Nanobody mutations at a Luteimonas DUF2188 interface

Target, a DUF2188 domain-containing protein from Luteimonas (possibly one domain of it): MTQGTTHIEVWPDGEGGWTVTRDRIVDGCFNEMMAANDYASACARRAQRAGLVVTLRTLRWEPSPSAAA

Starting nanobody (VHH), 126 residues: QVQLVESGGGSVQAGGSLRLSCAASGNTSNIEIVGWFRQAPGKEREGVAALSTAFEITYYADSVKGRFTVSLDNAKNTVYLQMNSLKPEDTALYYCAALLESPRDGIVSLRDADYWGQGTQVTVSA

In silico complex, binder last:
């Protein structure tokens, strides 16, 4: 009767790559955001099937404003 | 609710150093990222540095890498920005921002942080 939670996040690593964490532990590293997002989504779906409450977030670090070309 | 209070701003000559502080109070346990932004006259606000509180992973704008260091003192709920080798182009109003853990899914940018301080002025003279 205990319902657990899990937090899955996709983080930029500051060097052009992407990191996936689960419950504050690194779970995967990727060169492309789409690969990291696909991996994180799969983890979230499996956790939901296991009865966990899931938070899935993608964080962006954008220090410079986007400029129109 | 979270309150952010910046301090440590001031005037300094080029090549000098300053340390900014961002003290957080209130329900700080849900803070995931604390970041520093700045806005110079005639420019749009830009991100300077940020820190993930859970992993202590740091992010820096290219313009400040090697000169600025962000750090966390958990005992005081305070994030610092150590600014070395300051240049006149670092002149700006510096803001502290905090992004909380969210129960909703989505894409989140630090630019849309949940809480913002009032800012502290940094002025670097040539």
């Amino acid at each position: 009767m205990t319902q657990g939670t899990t937090h899955i996040e996709v983080w930029p690593d500051g060097e052009g790559g992407w990191t996936v964490t689960r419950d504050r532990i690194v779970d995967g590293c990727f060169n492309e955001m789409m690969a990291a997002n696909d991996y994180a989504s799969a983890c979230a779906r499996r956790a939901q099937r296991a009865g966990l409450v899931v938070t899935l977030r993608t964080l962006r670090w954008e220090p410079s404003p986007s400029a129109a070309a | 609710q979270v309150q952010l209070v910046e301090s440590g701003g001031g005037s300094v000559q080029a090549g000098g150093s300053l340390r900014l502080s961002c003290a957080a109070s209130g329900n700080t346990s849900n803070i995931e990222i604390v970041g520093w932004f700045r806005q110079a006259p005639g420019k749009e606000r830009e991100g300077v540095a940020a820190l993930s509180t859970a992993f202590e992973i740091t992010y820096y704008a290219d313009s400040v890498k090697g000169r600025f260091t962000v750090s966390l003192d958990n005992a005081k709920n305070t994030v610092y920005l150590q600014m070395n080798s300051l240049k006149p182009e670092d002149t700006a109003l510096y803001y502290c921002a905090a992004l909380l853990e969210s129960p909703r899914d989505g894409i989140v940018s630090l630019r849309d942080a949940d809480y913002w301080g009032q800012g502290t002025q940094v002025t670097v003279s040539a």

The site covered several target strands and neighbouring loops. In the starting design, binder CDR3 paired with the backbone of target L56, T58 and R60, while CDR1 and CDR2 covered target W11. Binder A50, Y59 and L110 surrounded target W61, and binder E32 and E101 formed salt bridges with target R57 and R24, respectively. Numbering is sequential along each chain, with no antibody scheme.

All structures and outcomes here came from computation, not from an assay. Each mutant was made from and compared with the template, the best design up to that point.

In the R104->T mutant, predicted binding was about as strong as in the template. Both side chains only grazed target R57 from CDR3, suggesting that the arginine's length and charge contributed little. The template stayed as it was.

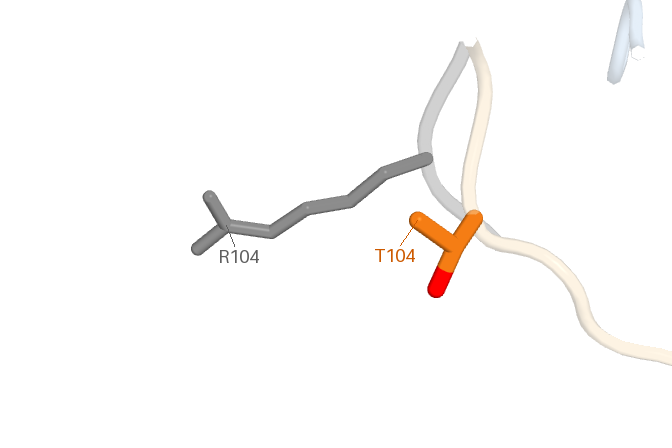
R104->T, old side chain gray and new one orange, with no target residue (otherwise blue) close enough to draw. Throughout, dashed lines are the polar contacts of just the one model drawn; a bond that most other predictions lack is treated as absent in the text.

With F55->L and P103->Y, predicted binding got better. In CDR2, the smaller leucine still lay against target W11 and T21 but gave up target R24. In CDR3, proline had only brushed target T55, whereas tyrosine packed against target H7, plausibly a useful meeting of rings. Binder E46 also gained target P65, and binder I33 lost target L59. Neither mutation was tested alone, and both entered the template.

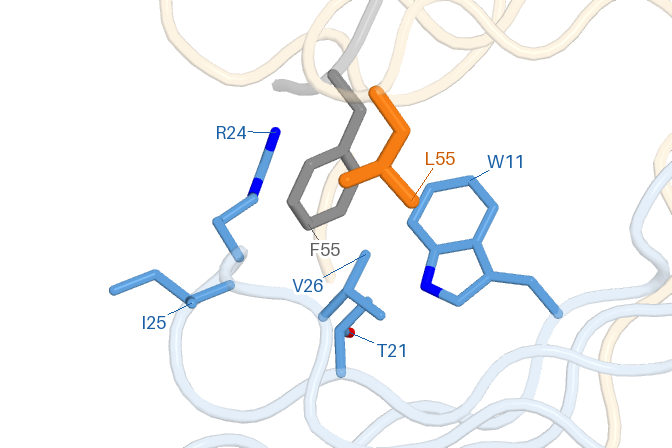
F55->L with target W11, T21, R24 and V26.

Predicted affinity after L99->I, L100->S, G106->R and S109->V was greatly reduced, and the mutant could not be placed reliably. In the template's CDR3, L99 had hardly met the target, but L100 had hydrogen-bonded to target R57, G106 to target L56 and T58, and S109 to target E62. Replacing a glycine in the paired backbone may have hurt, though the cause remained unresolved.

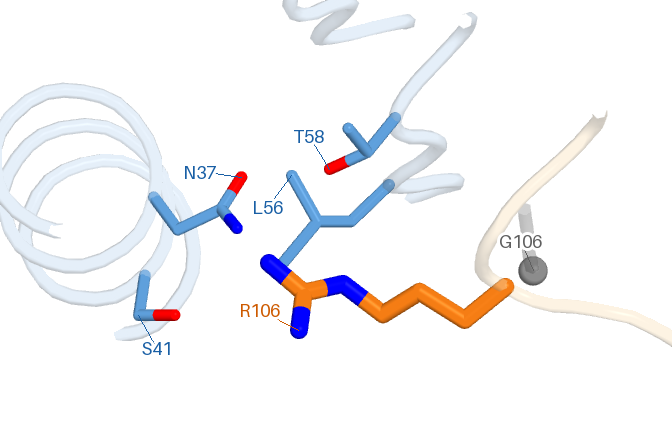
G106->R with target N37, S41, L56 and T58.

In the mutant with I57->D, Y59->K, L100->P and S109->A, modelled binding was far weaker than in the template, and no dependable pose emerged. Binder I57 had rested on target D13, where aspartate could be repelled, and binder Y59 had covered target P12, G14 and W61. Proline could have disturbed the backbone bond to target R57, and alanine lacked the hydroxyl for bonding to target E62. Any of these may have contributed.

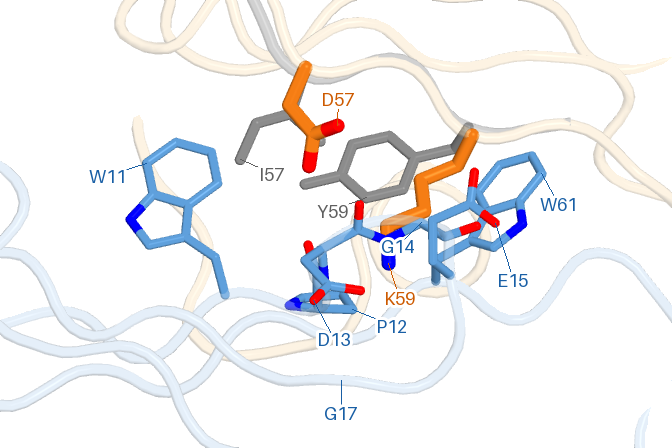
Y59->K and I57->D laid onto the template's pose, with target P12, D13, G14 and W61.

With I33->T, predicted binding got better, and the mutant became the template. This CDR1 position touched target W11 both before and after, while binder L110 gained contact with target L59. Threonine is branched like isoleucine but smaller and more polar, and may have let the surrounding interface settle more closely.

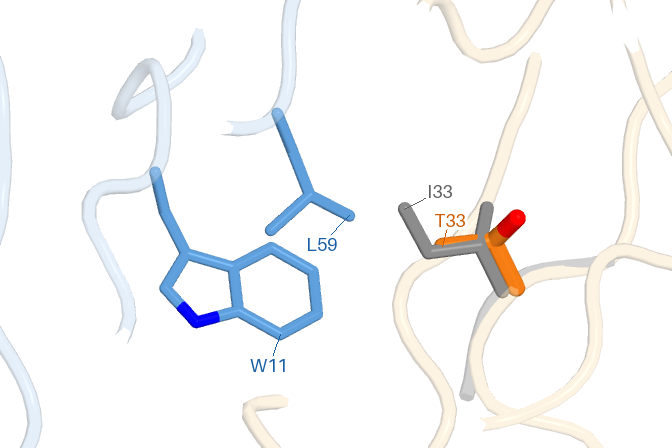
I33->T with target W11 and L59.

Predicted affinity after A54->L, R104->T, D105->S and I107->V improved, and all four were carried forward. The main partners were unchanged: binder position 54 lay on target R24, 105 hydrogen-bonded to the backbone of target L56, and 107 lay on target R60, while 104 remained peripheral. Binder S102 gained a backbone hydrogen bond to target H7, and binder L110 lost target L59. No single mutation could be credited, although R104->T had earlier been neutral alone.

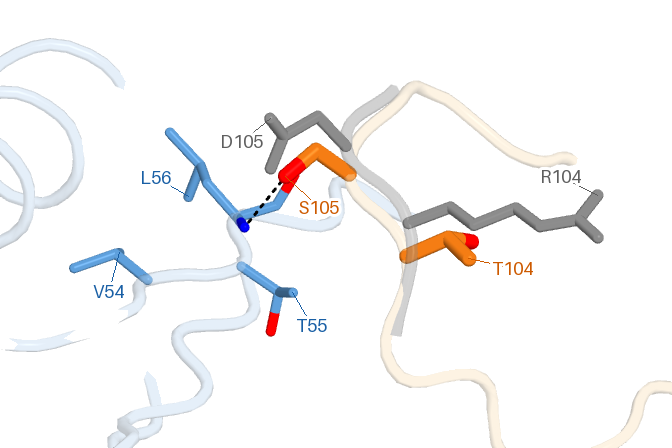
D105->S and R104->T with target V54, T55 and L56.

In the A113->S mutant, computed binding was stronger than in the template, and the serine was kept. Neither residue made lasting contact with the target from this CDR3 position. Elsewhere, binder T33 and L110 gained packing against target W11 and L59, respectively, and binder R111 lost target P65. An effect on loop shape was possible, but no direct contact explained the gain.

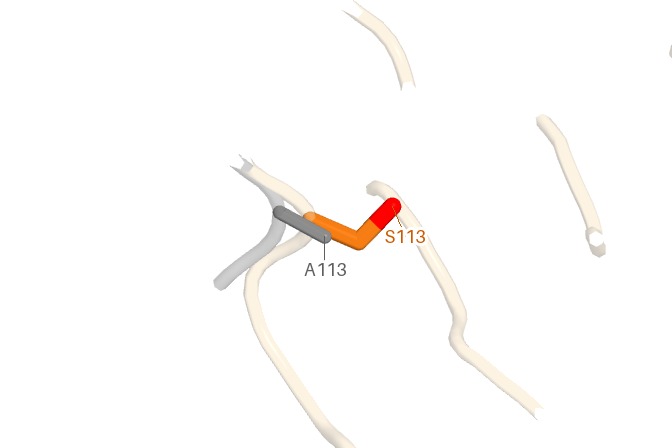
A113->S, with no target residue close enough to draw.

With R111->Y, predicted binding got much worse. The CDR3 arginine had lain along target E62 and hydrogen-bonded to the backbone of target P63. Tyrosine packed against target W61, E62 and P63 but lacked that bond. The binder framework also lost the hold of G47 and A61 on target P63 and of E44 on target P65, suggesting that the ring displaced this target loop.

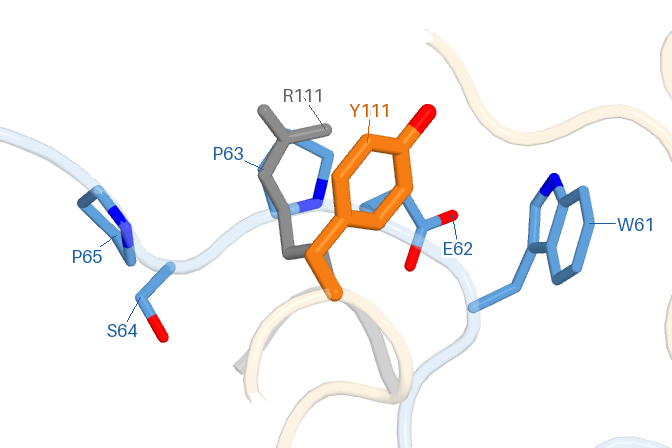
R111->Y with target W61, E62, P63 and P65.

Predicted affinity after L54->G was reduced. The CDR2 leucine had leaned on target R24, whereas glycine made no stable contact. Since no other contact changed, the likely cost was lost packing against the arginine, perhaps along with a looser loop.

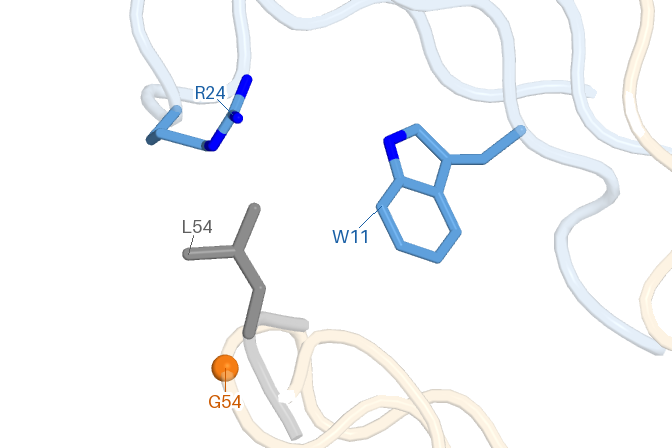
L54->G with target W11 and R24.

In the mutant with A50->L, Y59->F, G106->E and L110->P, modelled binding was far weaker than in the template. Binder L50 still met target W61, and binder E106 kept its backbone pairing while adding a salt bridge to target R57. However, phenylalanine lost tyrosine's hydrogen bond to target P12. Proline, which has no backbone NH, lost the pairing with target R60 and also the contact with target W61. These losses may have outweighed the new salt bridge.

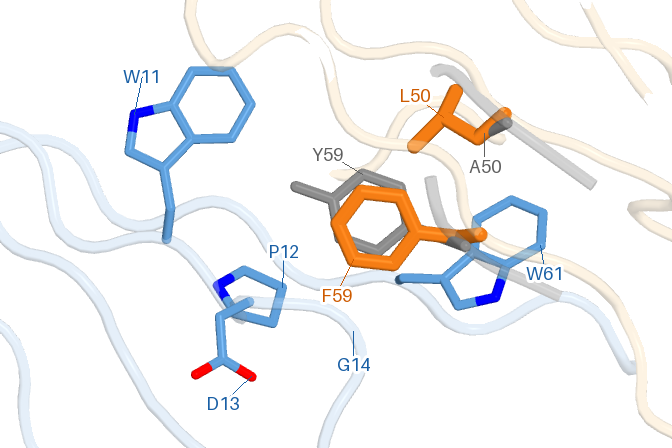
Y59->F and A50->L with target P12, D13, G14 and W61.

With E32->W and L54->Q, predicted binding got worse. Binder E32 had bridged target R24 and R57, despite sitting near the like charge of target E9. Tryptophan hydrogen-bonded to that glutamate and packed broadly, but gave up both salt bridges. Glutamine kept contact with target R24 and added a hydrogen bond to it. Lost charge pairing was a plausible cause, though the two mutations were not separated.

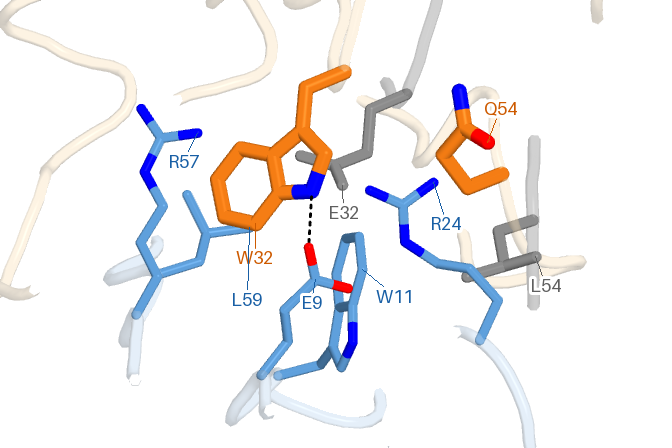
E32->W and L54->Q with target E9, W11, R24 and R57.

Predicted affinity after S109->N was essentially unchanged, and the template kept serine. Asparagine preserved the hydrogen bond from CDR3 to target E62 and added contact with target R60. Either small polar side chain appeared sufficient.

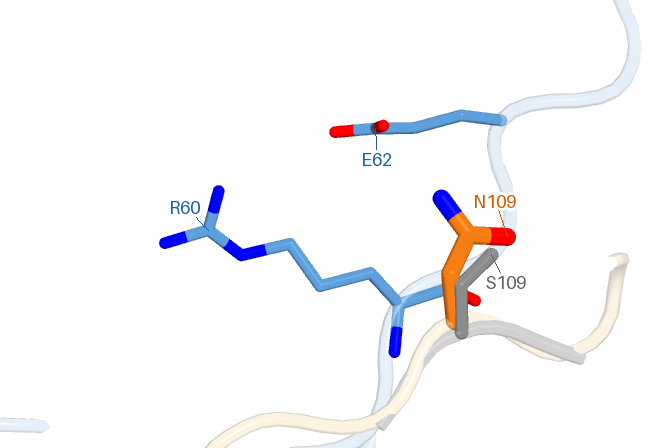
S109->N with target R60 and E62.

In the S102->T mutant, computed binding was about as strong as in the template, which was retained. The backbone hydrogen bond from CDR3 to target H7 survived, while packing against target R57 disappeared, suggesting that this packing was dispensable.

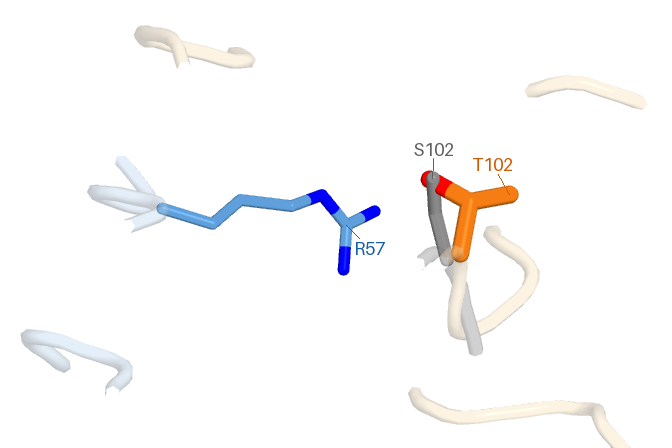
S102->T with target R57.

With S105->M, predicted binding got worse. Serine, like the aspartate before it, had hydrogen-bonded to the backbone of target L56. Methionine replaced that bond with packing against target T55 and L56. This strand edge seemed to prefer a short polar partner to extra hydrophobic surface.

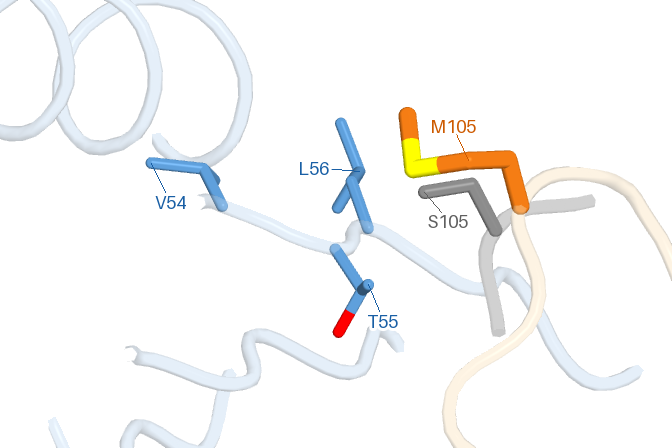
S105->M with target V54, T55 and L56.

Predicted affinity after E32->D, S52->F, E101->R and S102->N was sharply reduced. Aspartate kept both salt bridges, but arginine at binder position 101 turned an attraction to target R24 into a meeting of like charges. Bulky F52 in CDR2 touched target W11, as serine had, while binder L55 lost target W11 and T21. Binder N102 bonded through its backbone to target R57 instead of H7. Repulsion and crowding were both plausible causes.

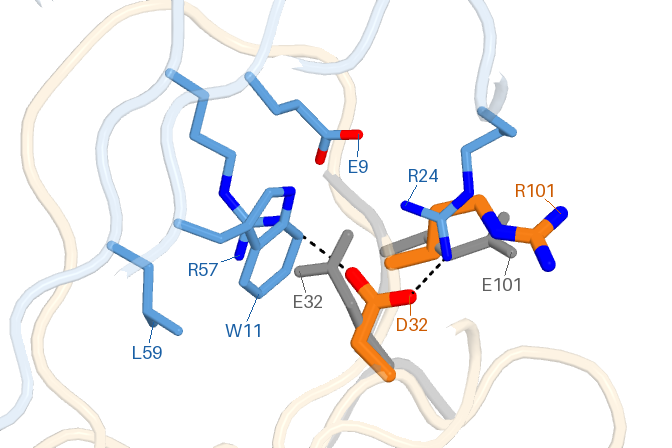
E32->D and E101->R with target E9, W11, R24 and R57.

In the mutant with L54->S, Y103->K, V107->F and R111->K, modelled binding was far weaker than in the template. Serine scarcely reached target R24, binder K103 left target H7, and phenylalanine lay on target T58 instead of R60. Binder K111 kept the positive charge but lost the hydrogen bond to target P63. The drop may have reflected several of these losses together.

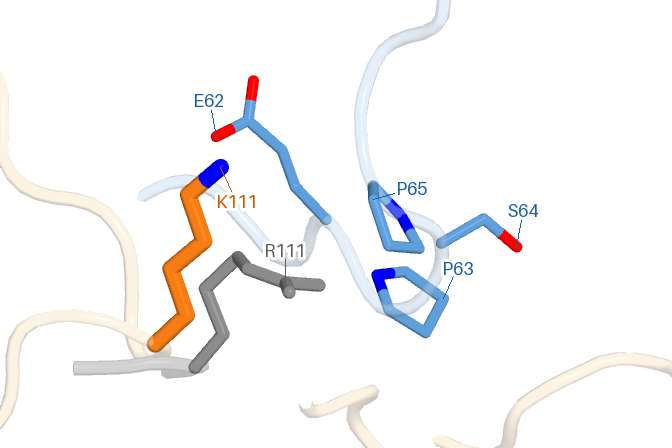
R111->K with target E62, P63, S64 and P65.

With E32->D, I57->H, L99->Y and S105->G, predicted binding got much worse, and no trustworthy pose was found. The mutations shortened the acid between target R24 and R57, replaced the isoleucine on target D13, added bulk near target R57 and L59, and removed the serine side chain beside target L56. Without a pose, the contacts could not explain the result.

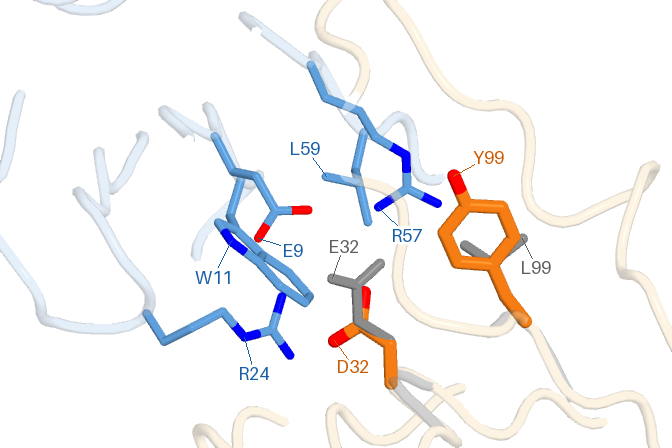
E32->D and L99->Y laid onto the template's pose, with target W11, R24, R57 and L59.

The best design was the template established by A113->S, which also carried I33->T, A54->L, F55->L, P103->Y, R104->T, D105->S and I107->V. Its interface was modelled with confidence, and its predicted binding was far better than that of the starting design.

Final nanobody: QVQLVESGGGSVQAGGSLRLSCAASGNTSNIETVGWFRQAPGKEREGVAALSTLLEITYYADSVKGRFTVSLDNAKNTVYLQMNSLKPEDTALYYCAALLESYTSGVVSLRDSDYWGQGTQVTVSA

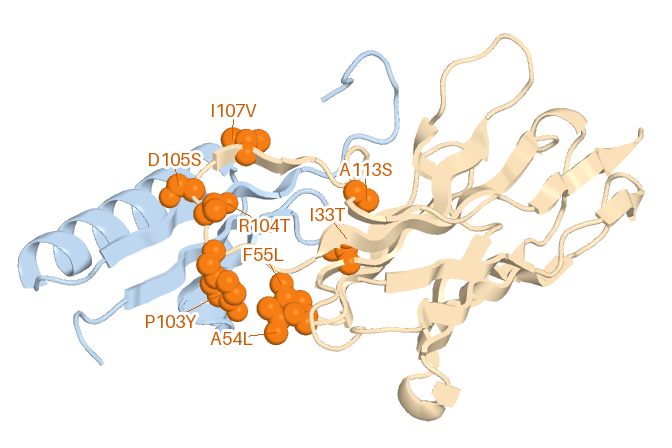
The final complex, target pale blue and binder pale orange, with side chains that differ from the start as orange spheres.

Overall, the predictions favored a CDR3 whose G106, V108 and L110 paired with the target backbone from L56 to R60. Beside it, they favored small polar residues at binder positions 105 and 109 for target L56 and E62, and arginine at 111 for the backbone of target P63. Acids at binder positions 32 and 101 suited the target's R24 and R57 patch. Target W11 was best covered by modest side chains (binder T33, S52 and L55), target R24 by binder L54, and target P12, W61 and H7 by binder tyrosines 59 and 103. Binder positions 102 and 104 tolerated threonine.

In the binder, single mutations argued against glycine at 54, methionine at 105 and especially tyrosine at 111. Combined mutants argued less directly against proline at 110, positive charge at 101, bulk at 32 or 52, and replacing Y59. Added packing repeatedly failed to rescue predicted binding when an existing hydrogen bond or salt bridge was lost.